# Substitutions in an antibody Fv against an Agrobacterium DUF982 protein

The target is a DUF982 domain-containing protein from Agrobacterium.

Target sequence: MSGPSARWSAPVEFNFPSNGSYEVGGPFEALVHMTEQWPAVQGPNFVRARSACRAALAGHKSVDDARTAFEAAVAEARHRH

Starting Fv, with heavy (HC) and light (LC) chains each numbered sequentially: VH: QVQLQESGPGLVKPSETLSLTCTVSGFPVSSADNHWVRQAPGKGLEWLGVISKSGSTNYNTPFTSRLTISVDTSKNQFSLKLSSVTAADTAVYYCARSLKHTIKHWGQGTLVTVSS VL: EIVLTQSPDFQSVTPKEKVTITCRASQSVVIFVHWYQQKPDQSPKLLIKHIKILWSGIPSRFSGSGSGTDFTLTINSLEAEDAATYYCQQNEKLPLTFGQGTKLEIK

The predicted pose of the binder on its target:
């Protein structure tokens, strides 16, 4: 499934210390969040997640692969902050 | 509340340099990417270029030899210089501010007429 | 350069009717398409970011949809104040580009 309605079987739930809690249910929401509300310092997992979510929305990568990449980016962002 | 205000001469002679300044209120000018967009009378919107938070610039291809965008953090301003203007450069010039590449704030626009 | 082509260029419509405006990109813009409203003698105003996210203060009669290369702005139950020119804009790739605009007049 592709397009802005693509959903993960389970959302990724997380919080950032300064921003509160989030529930992100698919690659569209993940890209918006990474674009609008991500911490200023961004690591290699952020780059991979952005690429994976873009590819999933285009139908070139599975939504599950994008979910895994996004989880790694969240873990990276929480560790650095 | 973010506000952007263009200023500069409304009339510029052909072959001279068009120079405009955008004054930013409410946030530091360096906290966002800052754009210039223009609109010829009766026409659509044309993106001219951007100066990013880091100070990097990117100019639309037709303007790469004539356009300079710069920032003055001490005055909370960013500026446009467009050299060698012709009548084709007559337009309303807008400054605009984007956060993460989505333009969210626009100045009121200032008409610049290129005429002898 | 990504070209955005809007349709129609112009439309005269009766209040309370539904209007759709389309925007087609020459290559995929993923989710990075936005809609602006420009009333006569005013600067553009952001209506919708990222295909379908309504910007703050924008009435719910405005909505957006689409994916990849084909996008739609919908105005349900038009109001007289909606007479304006509407632009789509992409920021997937520099240079940033705008559609040519769609002018709506309210009858």
């Amino acid at each position: 499934m592709s397009g802005p309605s693509a959903r993960w079987s389970a959302p990724v739930e997380f919080n950032f210390p300064s921003n509160g809690s989030y529930e992100v249910g698919g690659p569209f929401e993940a890209l918006v969040h990474m674009t609008e509300q991500w911490p200023a310092v961004q690591g290699p997992n952020f780059v991979r997640a952005r690429s994976a979510c873009r590819a999933a929305l285009a139908g070139h990568k599975s939504v599950d692969d994008a979910r895994t990449a996004f989880e790694a980016a969240v873990a990276e962002a929480r560790h650095r902050h | 509340q973010v506000q952007l205000q263009e200023s500069g001469p409304g009339l510029v002679k052909p072959s001279e340099t068009l120079s405009l300044t955008c004054t930013v209120s409410g946030f530091p000018v360096s906290s966002a990417d800052n754009h210039w967009v223009r609109q010829a009378p009766g026409k659509g919107l044309e993106w001219l270029g951007v100066i990013s938070k880091s100070g990097s610039t990117n100019y639309n291809t037709p303007f790469t030899s004539r356009l300079t965008i710069s920032v003055d953090t001490s005055k909370n301003q960013f500026s446009l210089k467009l050299s060698s203007v012709t009548a084709a450069d007559t337009a309303v010039y807008y400054c605009a501010r984007s956060l993460k590449h989505t333009i969210k704030h626009w100045g009121q626009g200032t008409l610049v007429t290129v005429s002898s | 350069e990504i070209v955005l082509t809007q349709s129609p260029d112009f439309q005269s419509v009766t209040p309370k009717e539904k209007v759709t405006i389309t925007c087609r990109a020459s290559q995929s813009v993923v989710i990075f398409v936005h809609w602006y409203q420009q009333k006569p003698d005013q600067s553009p105003k952001l209506l919708i970011k990222h295909i379908k996210i309504l910007w703050s203060g924008i009435p719910s009669r405005f909505s957006g949809s689409g994916s990849g290369t084909d996008f739609t702005l919908t105005i349900n139950s038009l109001e007289a104040e909606d007479a304006a020119t509407y632009y789509c804009q992409q920021n997937e790739k520099l240079p940033l580009t705008f559609g040519q605009g769609t002018k709506l007049e309210i009858k």

All structures and binding effects described here come from computational prediction, and none has been measured.

## LC E92Q

Q: LC Glu92, in CDR-L3, forms a salt bridge with target Arg54. What happens when it becomes glutamine?

A: The substitution is predicted to be deleterious, so the starting design remains the parent sequence. The mutant has no reliable pose. Glutamine is similar in size but uncharged, which suggests that the charge facing Arg54 matters.

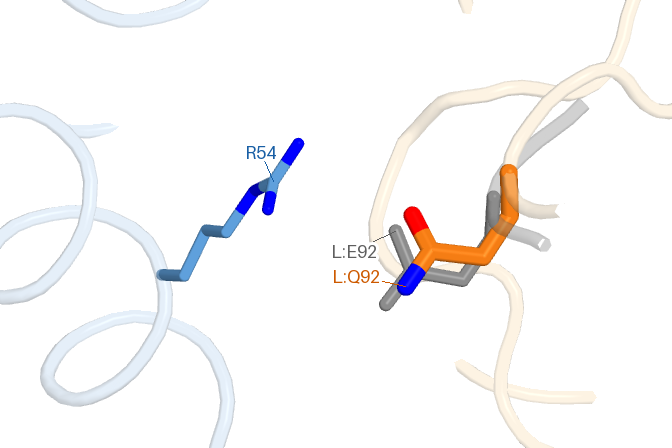
LC E92Q beside target Arg54, with the old side chain in gray, the new one in orange and the target in blue. These views use one predicted model apiece and draw its polar contacts as dashes; the text counts only contacts that most of the models share.

## HC K104R

Q: HC Lys104, in CDR-H3, has no consistent contact with the target. How does arginine compare?

A: It is predicted to be neutral and is not kept. Arg104 forms a salt bridge with target Glu36, while LC Ile51 loses its contact with target Pro4. The gain and loss may offset each other.

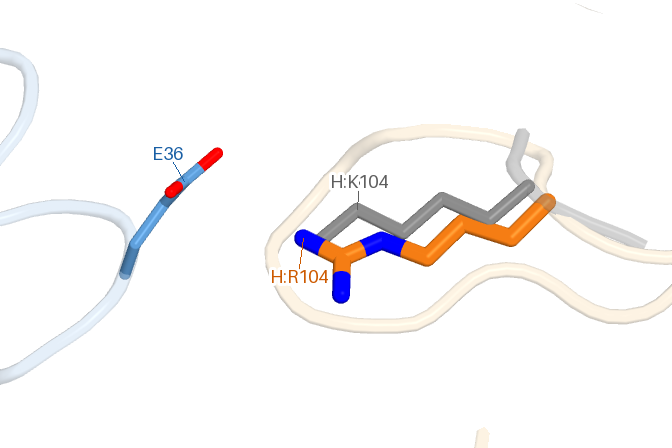
HC K104R with target Glu36.

## LC I31Y

Q: LC Ile31, in CDR-L1, rests against target Phe28 and Leu31. What does tyrosine do here?

A: This mutant is computed to be unfavorable, and isoleucine stays. No dependable binding geometry emerges, but a large ring with a polar tip may fit this hydrophobic patch poorly.

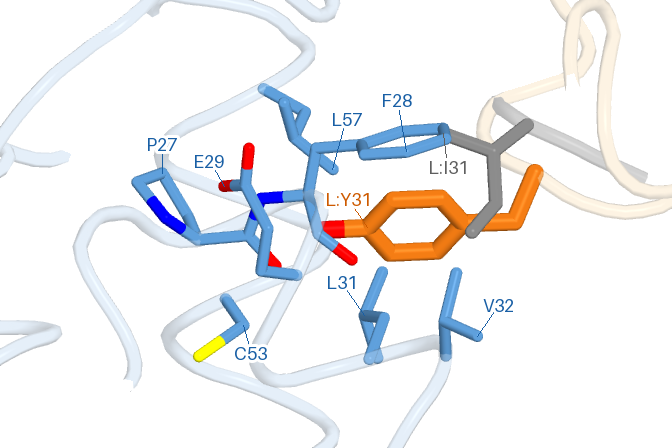
LC I31Y laid onto the parent's pose, with target Pro27, Phe28, Glu29, Leu31, Val32, Cys53 and Leu57.

## LC I53Y

Q: In CDR-L2, LC Ile53 lies against target Phe28 and Val32. How does tyrosine fare in its place?

A: The change is predicted to be deleterious and is dropped. The complex cannot be modelled with confidence. A branched aliphatic side chain plausibly fits this helical surface better than a bulky ring.

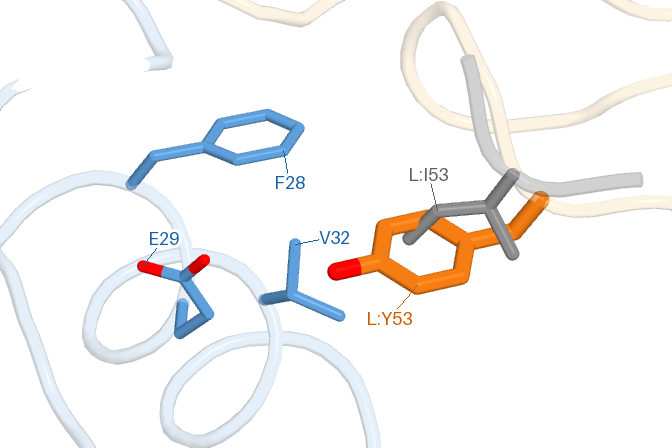
LC I53Y with target Phe28, Glu29 and Val32.

## LC K49Y

Q: Framework residue LC Lys49 packs against target Glu36 and forms a salt bridge with it. What follows from replacing it with tyrosine?

A: The predicted effect is neutral, and the parent sequence stands. Tyr49 only grazes Glu36, while LC His50 gains packing against that glutamate. LC Ile51 loses contact with target Pro4, and LC Ile53 with target Phe28. The salt bridge seems dispensable here, perhaps because neighboring contacts adjust.

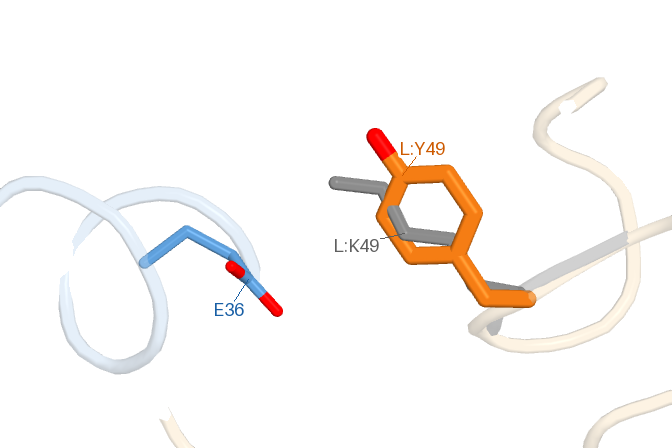
LC K49Y with target Glu36.

## LC V30L

Q: LC Val30, in CDR-L1, sits against target Arg54. What is the effect of the longer leucine?

A: Leucine is computed to be unfavorable, so valine is retained. The mutant's placement is uncertain. Extra length or different branching may disturb the fit beside Arg54.

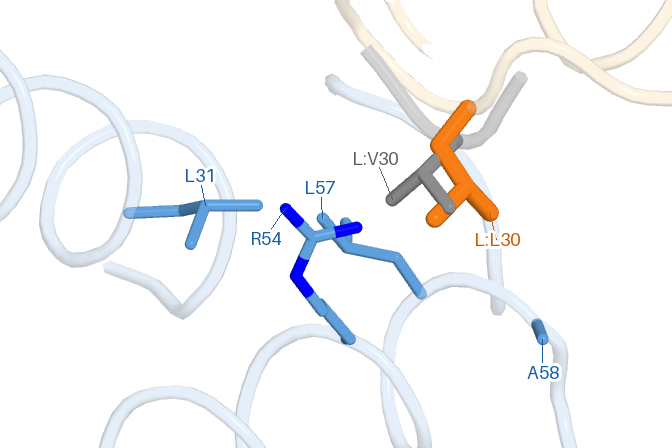
LC V30L with target Leu31, Arg54, Leu57 and Ala58.

## LC V30A

Q: What if LC Val30, against target Arg54, is shortened to alanine?

A: This is also predicted to be deleterious and is set aside. There is no trustworthy pose to inspect, but alanine probably gives up packing. Together with leucine, it suggests a preference for valine's size and shape.

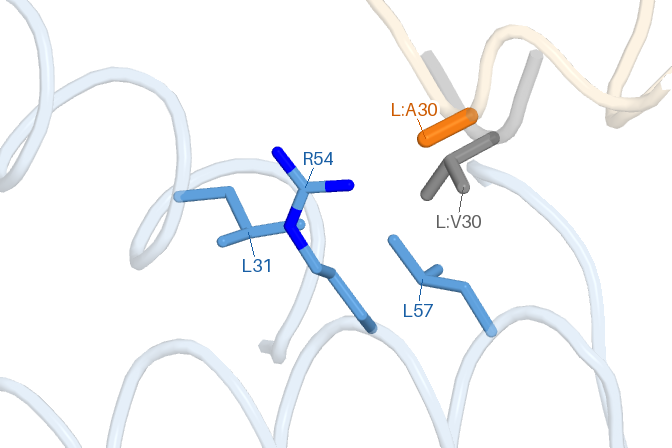
LC V30A with target Leu31, Arg54 and Leu57.

## HC K100D

Q: HC Lys100, in CDR-H3, lies against target Glu36. What does reversing its charge with aspartate do?

A: The reversal is computed to be unfavorable, and lysine stays. The new contacts cannot be assigned reliably. Aspartate is shorter and would bring negative charge near Glu36, so lost packing and repulsion are both possible causes.

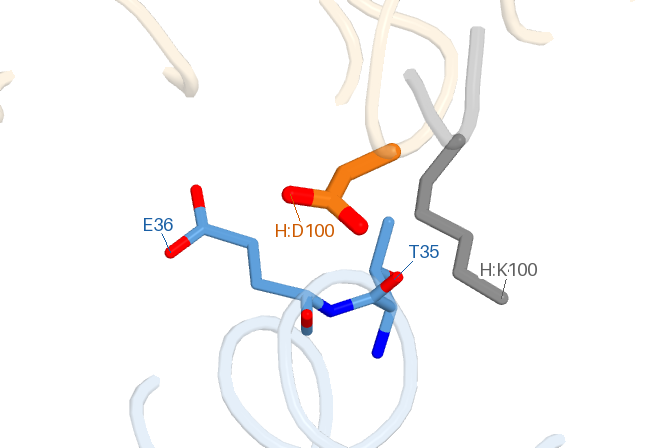
HC K100D with target Thr35 and Glu36.

## LC K52M

Q: LC Lys52, in CDR-L2, leans on target Phe28. How does methionine, long but uncharged, compare?

A: Methionine is predicted to be deleterious and is not adopted. The prediction settles on no convincing pose. A long, flexible chain is apparently insufficient, so lysine's amino group may contribute.

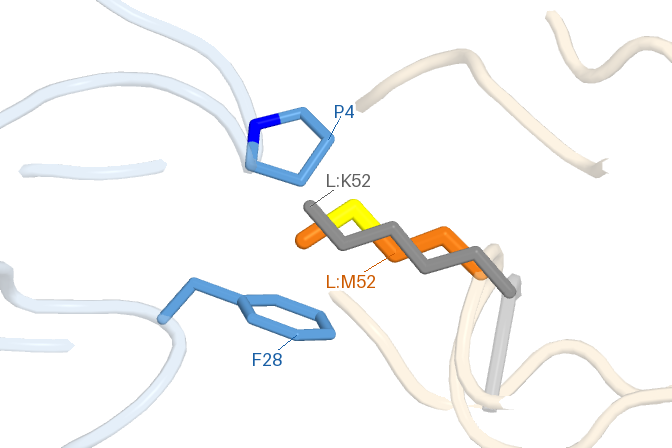
LC K52M with target Pro4 and Phe28.

## LC K52V

Q: What happens when the short, branched valine replaces LC Lys52 against target Phe28?

A: The result is computed to be unfavorable, leaving the parent sequence unchanged. The binding geometry is again unresolved. Both hydrophobic replacements fall behind lysine, consistent with a need for its charge or hydrogen bonding.

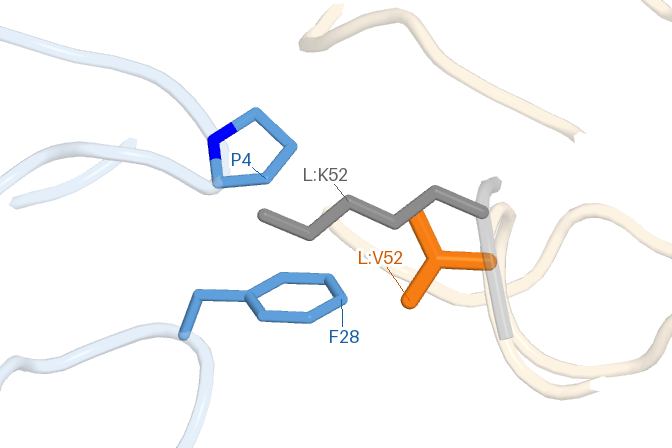
LC K52V with target Pro4 and Phe28.

## LC I31V

Q: LC Ile31 touches target Phe28 and Leu31. Does trimming it by one carbon, to valine, make a difference?

A: The trim is predicted to be deleterious and is discarded. This mutant cannot be placed securely on the target. Since larger and smaller residues both fare worse, isoleucine probably matches the patch closely.

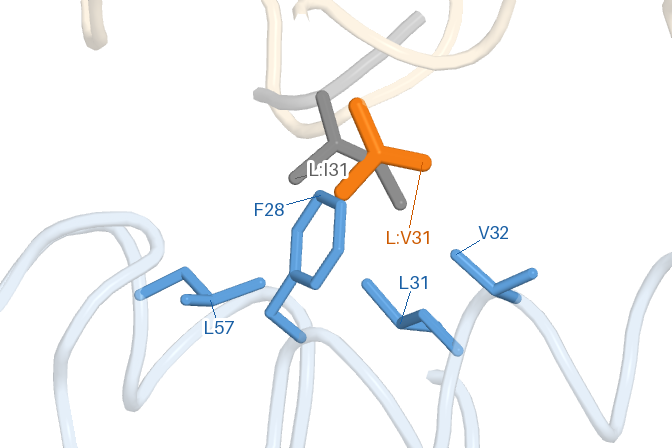
LC I31V laid onto the parent's pose, with target Phe28, Leu31, Val32 and Leu57.

## LC H50Y

Q: LC His50, in CDR-L2, contacts target Phe28 and Val32 and hydrogen bonds to target Glu36. What does tyrosine do here?

A: Tyrosine is predicted to be beneficial, and this mutant becomes the parent sequence. Tyr50 keeps those interactions and adds packing against Glu36. Its larger ring likely covers more of the helix while its hydroxyl suits the carboxylate.

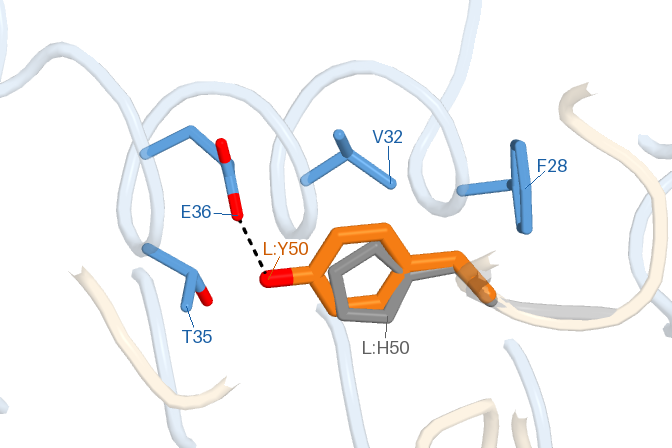
LC H50Y with target Phe28, Val32, Thr35 and Glu36.

## HC L99H

Q: HC Leu99, in CDR-H3, only brushes target Glu36. With LC Tyr50 in place, how does histidine fare at this position?

A: It is computed to be favorable and joins LC H50Y in the parent sequence. His99 makes no persistent contact with the target, so the contacts do not explain the gain. An effect on loop shape is possible.

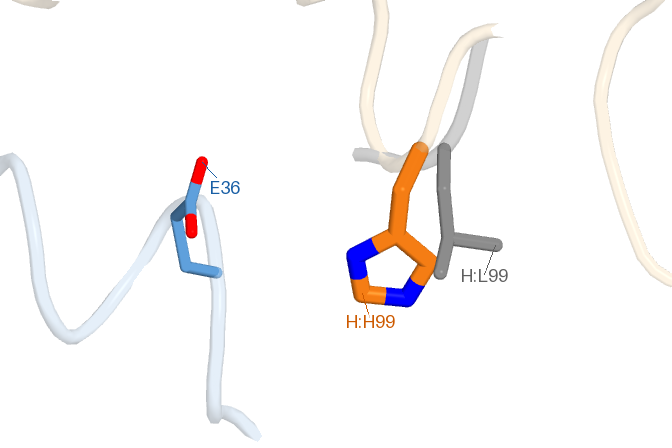
HC L99H with target Glu36.

## LC L96Y

Q: LC Leu96, in CDR-L3, does not consistently touch the target. What comes of changing it to tyrosine?

A: The mutant is predicted to be neutral and is not carried forward. Tyr96 makes no lasting contact either, which probably explains why the added bulk matters little.

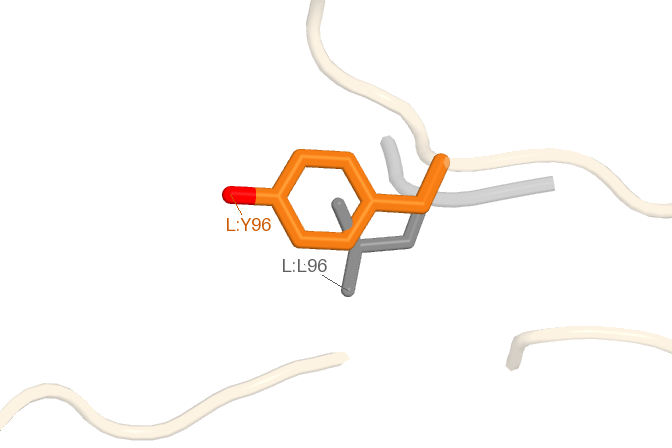
LC L96Y, with no target residue close enough to draw.

## HC S52T

Q: HC Ser52, in CDR-H2, lacks a stable target contact. What does threonine's extra methyl group do?

A: Its effect is predicted to be neutral, so serine remains. Thr52 also stays off the target, and this position seems to lie outside the binding surface.

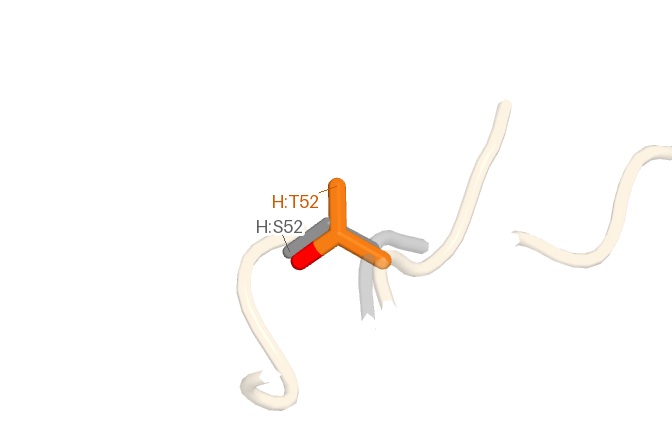
HC S52T, with no target residue near enough to show.

## HC S98D

Q: HC Ser98, in CDR-H3, has no regular contact with the target. What happens when it becomes aspartate?

A: The substitution is predicted to be beneficial and is kept. Asp98 does not steadily engage the target, and a salt bridge between HC Lys104 and target Glu36, present in the parent by this stage, disappears. These contacts do not account for the gain, though the new charge may reorganize the loop.

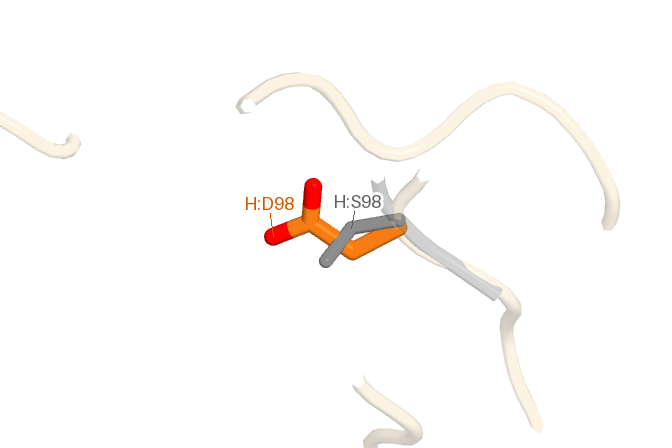
HC S98D, with no target residue close enough to draw.

## LC H50Y with HC S98D/L99H

The best design carries LC H50Y and HC S98D/L99H, and its binding is computed to be far more favorable than that of the starting Fv. Its interface is predicted with confidence.

Final sequence: VH: QVQLQESGPGLVKPSETLSLTCTVSGFPVSSADNHWVRQAPGKGLEWLGVISKSGSTNYNTPFTSRLTISVDTSKNQFSLKLSSVTAADTAVYYCARDHKHTIKHWGQGTLVTVSS VL: EIVLTQSPDFQSVTPKEKVTITCRASQSVVIFVHWYQQKPDQSPKLLIKYIKILWSGIPSRFSGSGSGTDFTLTINSLEAEDAATYYCQQNEKLPLTFGQGTKLEIK

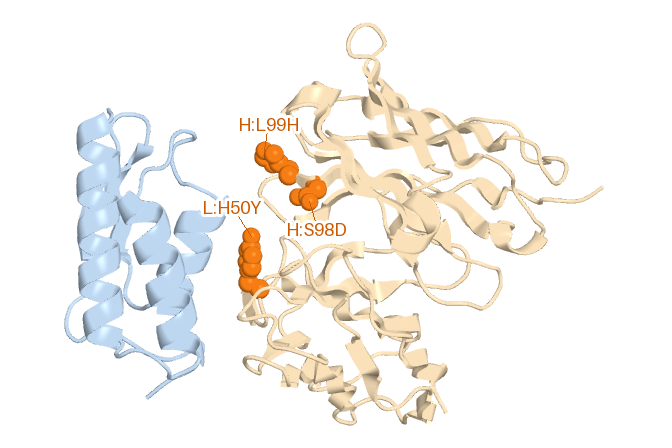
The whole final complex, with the target in pale blue, the binder in pale orange and the side chains of LC H50Y and HC S98D/L99H as orange spheres.

## What this target wants from a binder

The predictions favor close coverage of target Phe28, Leu31 and Val32 by the light chain. LC Ile31 and Ile53 supply aliphatic packing, LC Phe32 lies against Leu31, and LC Tyr50 combines aromatic packing with a hydrogen bond to target Glu36.

Around this patch, they favor complementary charge and shape. Target Arg54 pairs with the acidic LC Glu92 and the compact LC Val30. Target Glu36 meets HC Lys100 and LC Lys49, although the latter tolerates tyrosine. Lysine is preferred at LC 52, where in the final model it touches target Phe28 and Pro4 and hydrogen bonds to the Pro4 backbone. LC Ser67 against target Pro4 and HC His101 against target Thr35 complete the interface. Aspartate at HC 98 and histidine at HC 99 are also favored, probably for indirect reasons.

The predictions argue against resizing LC 30 or 31, placing tyrosine at LC 53, making LC 52 hydrophobic, neutralizing LC 92 or making HC 100 acidic.